# Fitting a helical minibinder to an HxlR family regulator

The surface this binder covers runs from a helical patch on the target to a neighboring set of strands and loops. The helical part presents a histidine, an arginine and several small side chains, while the strands and loops offer valines, a proline and another arginine. The target is a bacterial transcriptional regulator of the HxlR family.

Target sequence: MHCISYVNCTIGYPGAMPSPGETWPECGVARFLTLLDGPWATLIVRELLHGPLRFSELKDALPGVSAHTLTNRLRRFETYGIVTRSVYAEVPPRVVYELTEVGQGLSVVLDAMNTWALSVPRATGDDAVPLASSCDPAPPVRAV

The starting minibinder has 79 residues and meets this surface with two helices.

Starting binder sequence: SEERRRIARMIREQDAEIDRIMAEYDERKAAILARMAEEGATEETRAELRRADDEHDRELIRAVLILTRLLQEEAALNQ

A model of the two together, with the target as the first chain:
């Protein structure tokens, strides 16, 4: 079993708090939340799980995202090794963003998140959301 | 080669320029939002924020396109 619980990470317990200046082991859930914060991070990963995309193609696939947000998220993902800029030998060469092997591992995480979220009971009658395969919408298919 | 090294340097400089553009916008937006919090969200401050966002979007897209072209030029040198 992988570390999957924020509860399994000892954080902020008064009787066991570290002294100032000492570091605690970083909780994997806390690291995940730092890496995938905000409404666009997981959506970007979802689009790239279907294959590499140019910046403009990715922006077009995410209606409402600003260039600032997209650039910020992609650079953060590059810094942490989740996404890379790749150049494919074509005429002219094709520059794309794509998931690294580490980034591809988020497929399992997103599947688990989707399964869990669909099991959450509805809060009100007006909050009904149609059951759909929202985690695997067909992105625009690039012409080869 | 000297050309390959020059293009690689230009790519690093363009990456740094994009970071600078992003940071300058963050500071500009924070200043506008601080004025809105102090003076209230007037039509003037809302228009200023919209203008800042629009100008930044165009500048950033242009900077990203420049980076893309440099990467394509580097790849062309490698055949």
């Amino acid at each position: 079993m992988h570390c999957i619980s924020y509860v399994n990470c000892t954080i902020g317990y008064p009787g066991a708090m570290p002294s100032p200046g000492e570091t605690w082991p970083e909780c994997g859930v806390a690291r995940f939340l730092t890496l995938l914060d905000g409404p666009w991070a997981t959506l970007i990963v979802r689009e790239l799980l279907h294959g590499p995309l140019r910046f403009s193609e990715l922006k077009d696939a995410l209606p409402g995202v600003s260039a600032h947000t997209l650039t910020n998220r992609l650079r953060r993902f590059e810094t942490y090794g989740i996404v890379t800029r790749s150049v494919y030998a074509e005429v002219p060469p094709r520059v794309v963003y794509e998931l690294t092997e580490v980034g591809q591992g988020l497929s399992v995480v997103l599947d688990a998140m989707n399964t869990w979220a669909l099991s959450v009971p509805r809060a009100t009658g007006d909050d009904a959301v149609p059951l759909a395969s929202s985690c695997d919408p067909a992105p625009p298919v690039r012409a080869v | 080669s000297e050309e390959r090294r020059r293009i690689a340097r230009m790519i690093r400089e363009q990456d740094a320029e994009i970071d600078r553009i992003m940071a300058e916008y963050d500071e500009r937006k924070a200043a506008i939002l601080a004025r809105m919090a102090e003076e209230g969200a007037t039509e003037e401050t809302r228009a200023e924020l919209r203008r800042a966002d629009d100008e930044h979007d165009r500048e950033l897209i242009r900077a990203v396109l420049i980076l893309t072209r440099l990467l394509q030029e580097e790849a062309a040198l490698n055949q």

All structures and outcomes here are computed, and none has been checked by experiment. Each trial makes substitutions in the baseline, meaning the best binder so far, and is judged against it.

## The target's helical patch and its arginines

Trial 1 makes D15→P and L60→I, which likely disfavor complex formation strongly. In the baseline, binder D15 forms salt bridges with the target's R75 and R85, and binder L60 rests against its A67, H68 and T71. The variant has no reliable docked structure. Proline removes the charge and tends to disrupt helices, while isoleucine branches closer to the backbone than leucine, so either could be responsible.

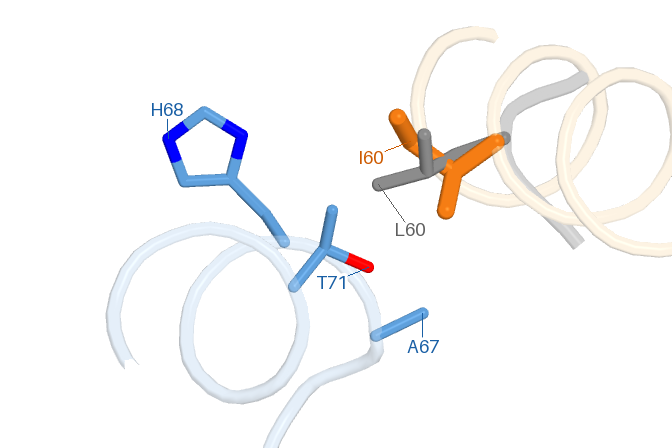
L60→I laid onto the baseline pose near target A67, H68 and T71, with the old side chain gray, the new one orange and target residues blue. Only one of the repeated predictions is pictured each time, with dashes for its possible hydrogen bonds; the description keeps to bonds found in a majority of the models.

In trial 2, incorporating I18→K, L60→M, V64→A and Q72→I is predicted to reduce affinity sharply. No convincing complex emerges. Lysine puts a positive charge where binder I18 lay against the target's R75, and alanine shortens the side chain that reached the target's F55. With positions 60 and 72 also changing, no single cause can be assigned.

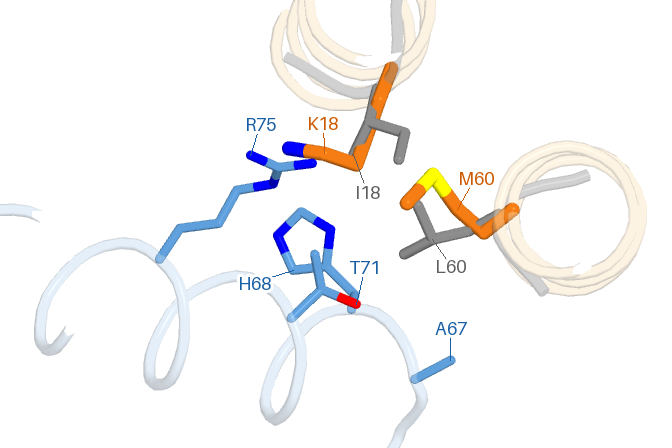
L60→M and I18→K laid onto the baseline pose, with target A67, H68, T71 and R75.

Versus the baseline, the D19→Y and D57→Q variant of trial 3 is probably a far weaker binder. Binder D19 pairs with the target's R75, and binder D57 hydrogen-bonds to the backbone of its A67. Both replacements are larger and uncharged, which may explain why the model cannot place this variant with confidence.

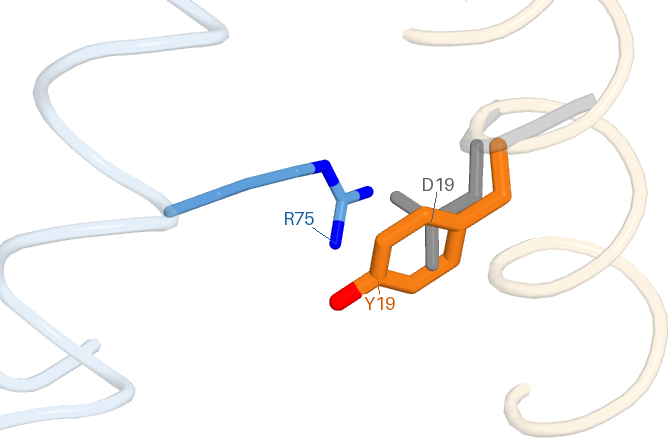
D19→Y laid onto the baseline pose beside target R75.

With D15→F and D19→I in trial 4, the binder is expected to grip the target much worse. Hydrophobic side chains replace the aspartates that face the target's R75 and R85. The docking becomes uncertain, plausibly because those arginines lose their charge partners.

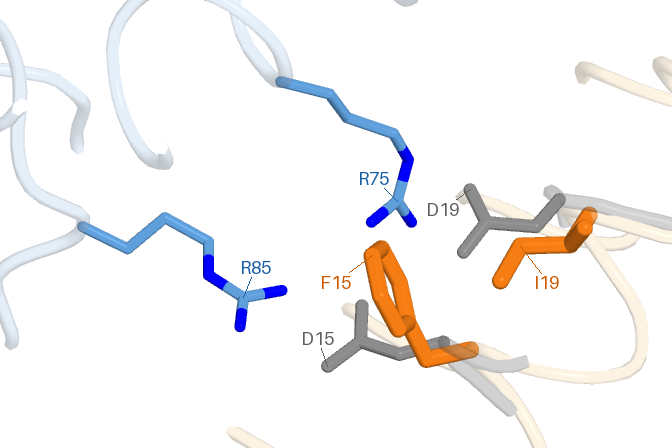
D15→F and D19→I laid onto the baseline pose near target R75 and R85.

Trial 5 pairs I18→E with D57→N and likely disfavors complex formation by a wide margin. Glutamate might seem a natural neighbor for the target's R75, but it gives up isoleucine's nonpolar surface. Asparagine keeps aspartate's shape near the target's A67 while dropping its charge. Without a dependable pose, these effects cannot be separated.

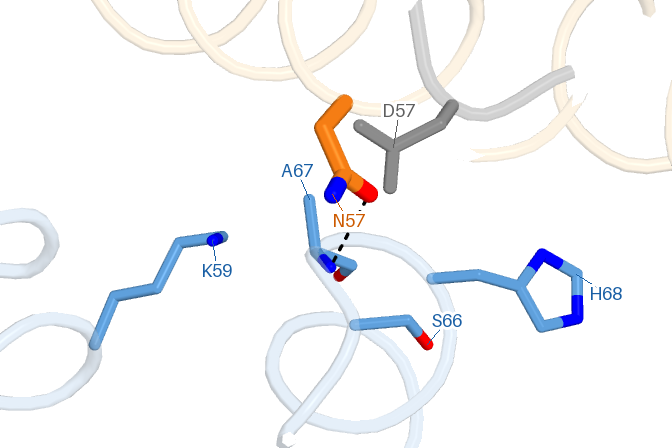
D57→N with target K59, S66, A67 and H68.

Incorporating D19→N and L60→Y in trial 6 is expected to cut affinity steeply. Asparagine cannot sustain the salt bridge to the target's R75, and tyrosine may be too bulky for leucine's place against target A67, H68 and T71. Again, no well-defined complex is predicted.

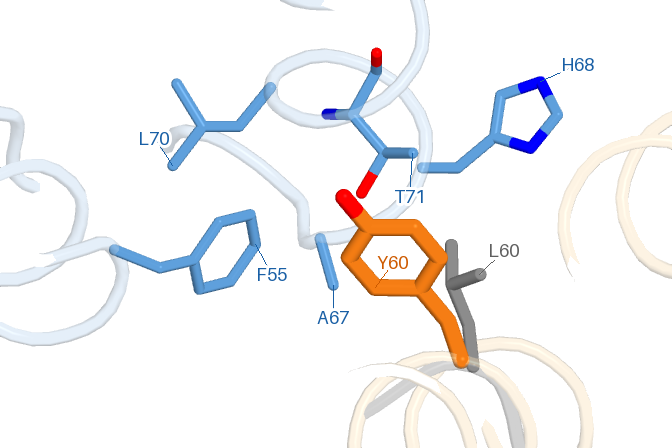
L60→Y laid onto the baseline pose among target F55, A67, H68, L70 and T71.

## The strands and loop around target V95

Trial 7's variant, carrying Y25→F, L71→T, Q72→N and A75→L, is probably much weaker than the baseline. The binder loses a hydroxyl beside the target's H68, trades leucine for a small polar residue at its V95, and shortens the side chain bonded to its P93 backbone. It also gains bulk near target V87. The binding mode is unresolved, leaving the cause open.

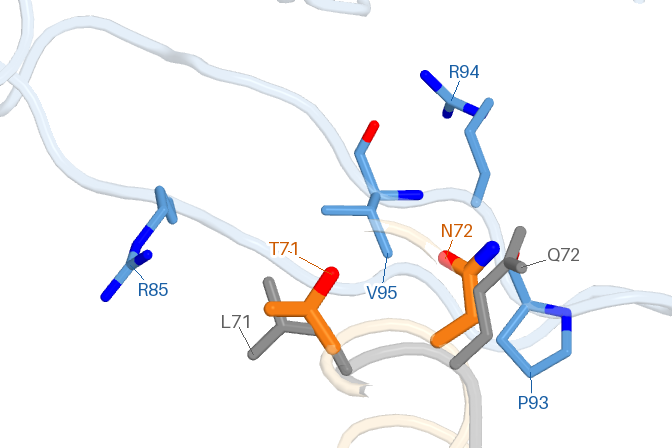
L71→T and Q72→N laid onto the baseline pose near target R85, P93, R94 and V95.

With Q72→E alone in trial 8, the binder is predicted to grip the target worse. Glutamine's amide can donate a hydrogen bond to the backbone of target P93, whereas charged glutamate cannot. The variant docks without confidence, perhaps because it also brings a charge to a largely nonpolar spot.

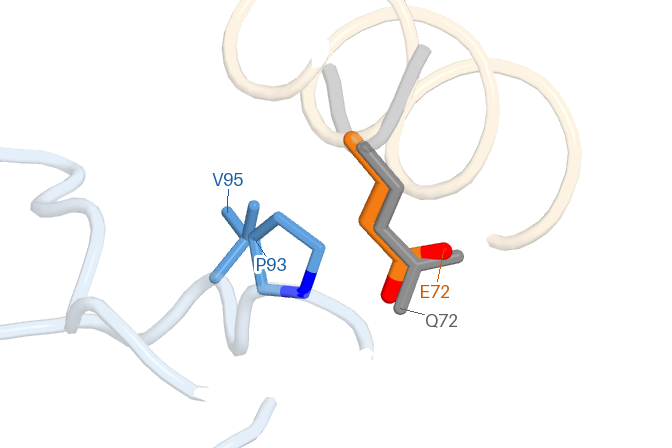
Q72→E beside target P93 and V95.

In trial 9, Q72→I likely favors complex formation strongly. The hydrogen bond disappears, and isoleucine instead nestles against the target's P93 and V95. Nonpolar packing appears to be worth more here than the polar contact. The same substitution was part of trial 2, where its companions evidently masked the benefit. This variant becomes the baseline.

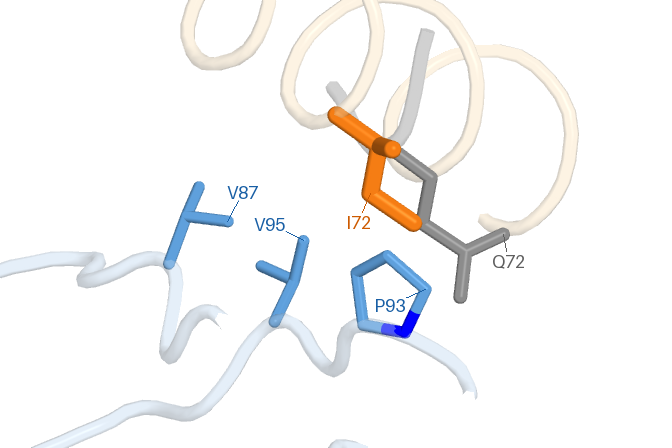
Q72→I with target V87, P93 and V95.

## Along both binder helices

Incorporating I61→Y in trial 10 should reduce predicted affinity. Isoleucine touches the target's A67, while tyrosine lies against its F55 and S56 instead. The ring finds new neighbors, but they apparently do not repay the lost contact or the added bulk.

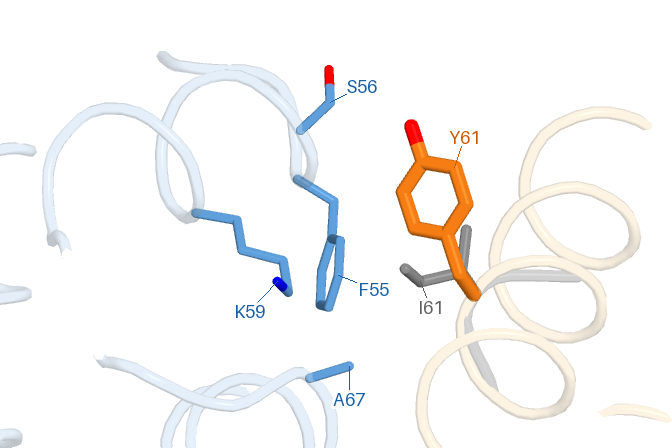
I61→Y among target F55, S56, K59 and A67.

Versus the baseline, trial 11's combination of D15→N, M22→F, R69→E and I72→T is probably a much weaker binder. It neutralizes a partner of the target's R75 and R85, sets a rigid ring where methionine fitted against its H68, T71 and N72, and shrinks the side chain covering its P93 and V95. Binder R69 had no lasting target contact. No trustworthy pose remains to distinguish these changes.

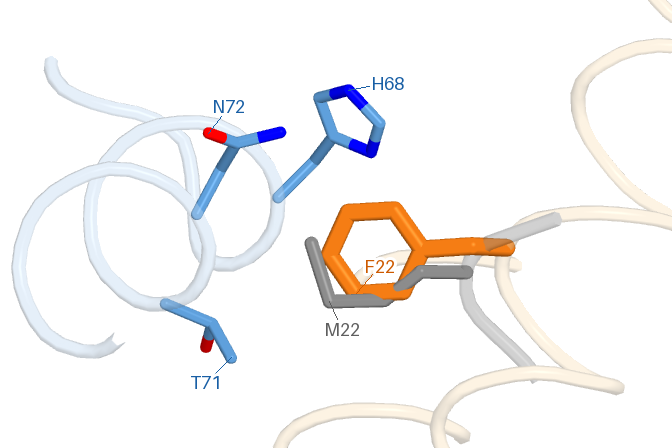
M22→F beside target H68, T71 and N72.

With D15→E and R69→E in trial 12, the binder is modelled to grip the target better. E15 retains aspartate's salt bridges to the target's R75 and R85, along with a backbone hydrogen bond to R75. Binder position 69 still makes no persistent contact, so the contacts do not explain the gain. Longer reach or a more negative surface might help. Both substitutions enter the baseline.

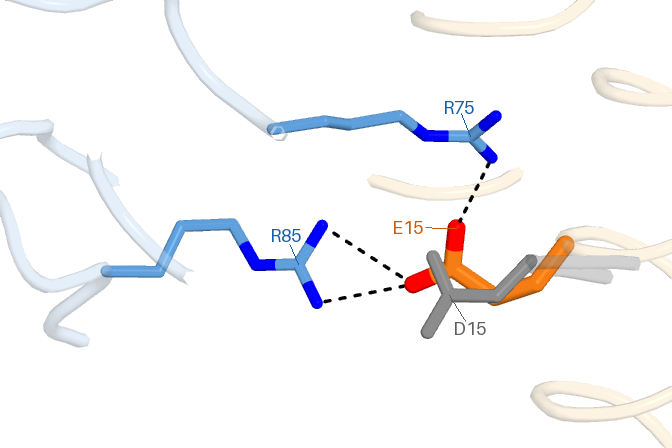
D15→E with target R75 and R85.

Trial 13's R58→E likely disfavors complex formation heavily. Binder R58 has no regular contact with the target, yet reversing its charge leaves the complex poorly defined. The interface offers no explanation, although the arginine may help stabilize the binder's own acid-rich helix.

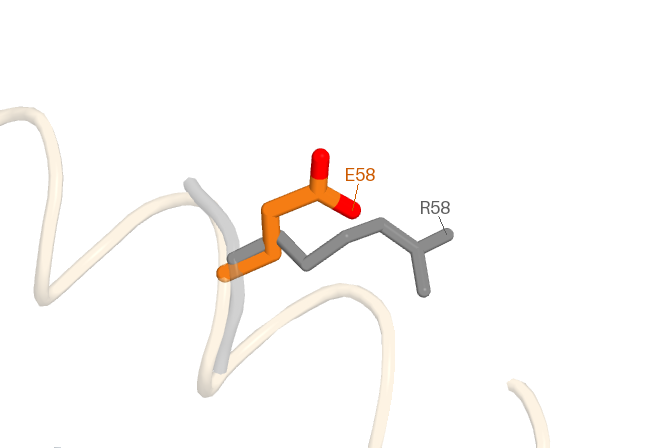
R58→E laid onto the baseline pose, with no target residue near enough to draw.

Incorporating D57→N and L60→M in trial 14 is predicted to lower affinity greatly. In the current baseline, binder D57 also forms a salt bridge with the target's K59. Asparagine loses this while keeping the hydrogen bond to the target's A67 backbone. Methionine shifts from leucine's partners, target A67 and H68, to T71.

Nearby, binder M22 loses touch with target T71, and binder I61 with target K59 and A67. The whole patch seems to loosen, though neither substitution is tested alone.

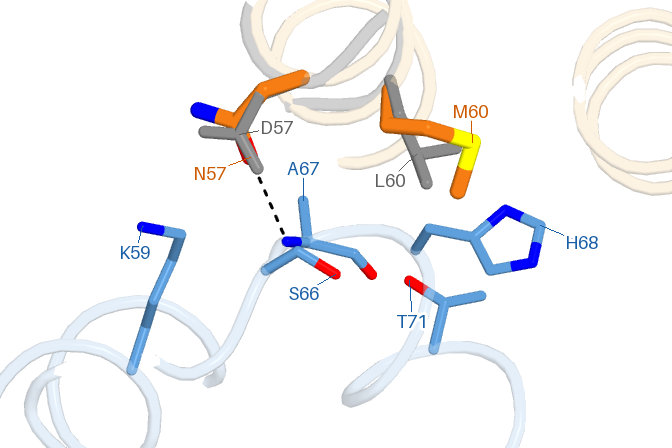
L60→M and D57→N with target K59, S66, A67, H68 and T71.

## The second helix from target F55 to the strands

Versus the baseline, trial 15's variant with E24→R, I61→T, T68→D and A75→L is probably the stronger binder. Leucine keeps alanine's contact with target V87 and extends to A89. Binder D68 sits against target V95 as threonine did, and binder position 24 stays clear of the target. T61 only grazes target F55, K59 and A67, where isoleucine pressed on the latter two.

The binder also loses I18's packing and E15's backbone hydrogen bond, both at target R75. Leucine's wider coverage is a plausible source of the gain, but no trial isolates it. All four substitutions carry forward.

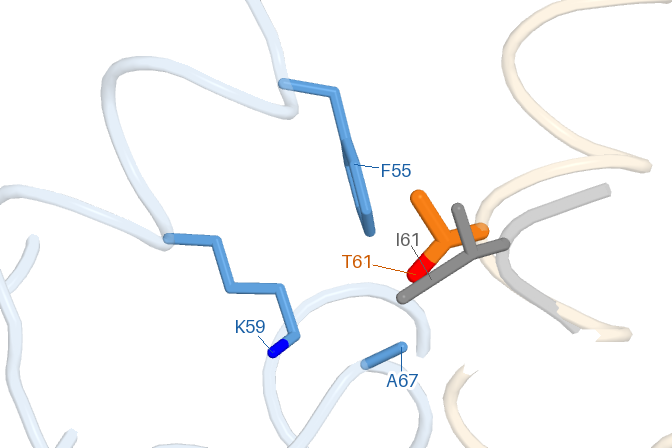
I61→T near target F55, K59 and A67.

With D26→Q and D68→L in trial 16, the binder is expected to grip the target far worse. Q26 preserves the hydrogen bond to the target's H68 and adds packing there, while L68 still meets target V95. These contacts do not account for the drop. Both substitutions remove a negative charge, which may matter against a surface bearing arginines and a lysine.

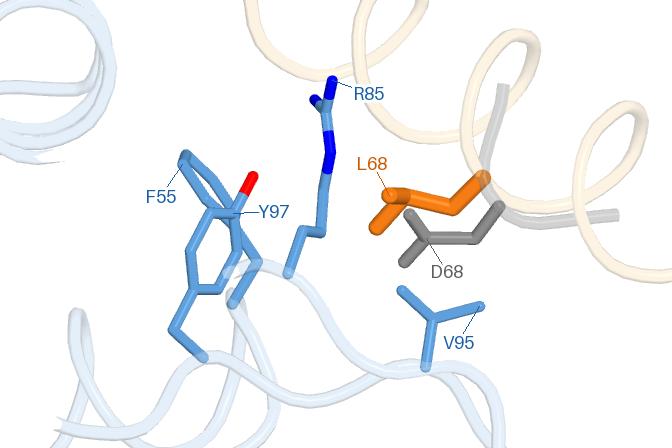
D68→L among target F55, R85, V95 and Y97.

In trial 17, L71→V likely disfavors complex formation. Leucine spans the target's R85 and V95, whereas valine reaches only V95. The shorter side chain presumably leaves the arginine's hydrocarbon stem less well covered, and the baseline stands.

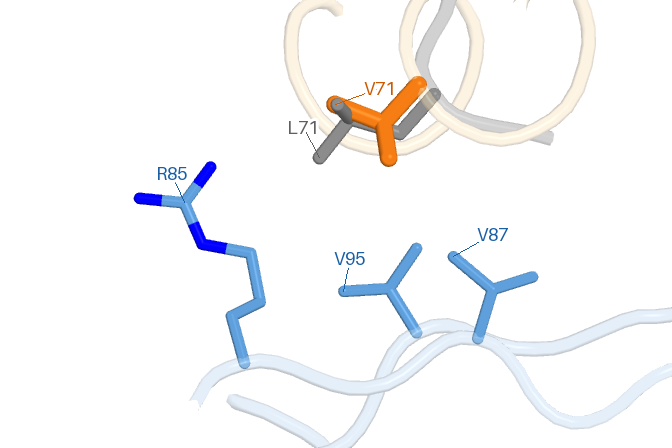
L71→V with target R85, V87 and V95.

## The whole interface

The best design is the trial 15 variant, with a confidently modelled interface and much stronger predicted binding than the start. It carries D15→E, E24→R, I61→T, T68→D, R69→E, Q72→I and A75→L.

Final binder sequence: SEERRRIARMIREQEAEIDRIMARYDERKAAILARMAEEGATEETRAELRRADDEHDRELTRAVLILDELLIEELALNQ

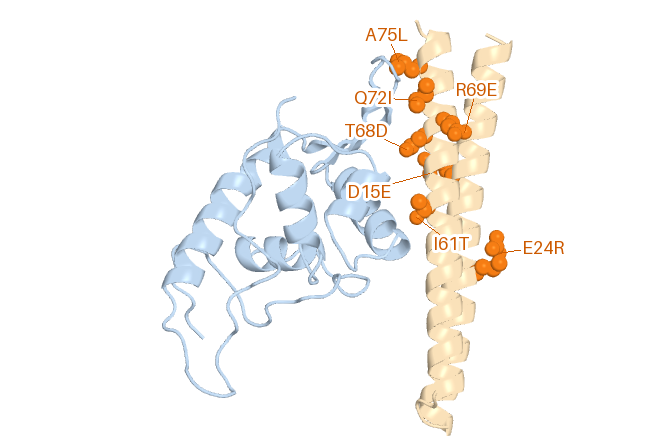
The final complex, with the target pale blue, the binder pale orange and side chains that differ from the start as orange spheres.

The predictions favor acidic side chains opposite the target's basic ones: binder E15 and D19 at the arginines R75 and R85, and binder D57 at K59. Around the target's H68, the final binder supplies packing from M22, Y25 and L60 and hydrogen bonds from D26 and H56, while its V64 covers target F55. Much of this support comes from combined substitutions, so individual requirements remain uncertain.

Over the target's strands and loop, the predictions favor aliphatic side chains with enough reach. Binder I72, against target P93 and V95, has the clearest evidence, followed by L71 against R85 and V95. Binder L75, over target V87 and A89, fits the same pattern. Hydrophobicity is no general remedy, since the best design has aspartate at binder position 68.

The changes to avoid in the binder, on these predictions, are stripping its interface acids, placing glutamate at 72, enlarging 61 to tyrosine, shortening L71 and reversing the charge of R58, even though that residue makes no steady contact with the target.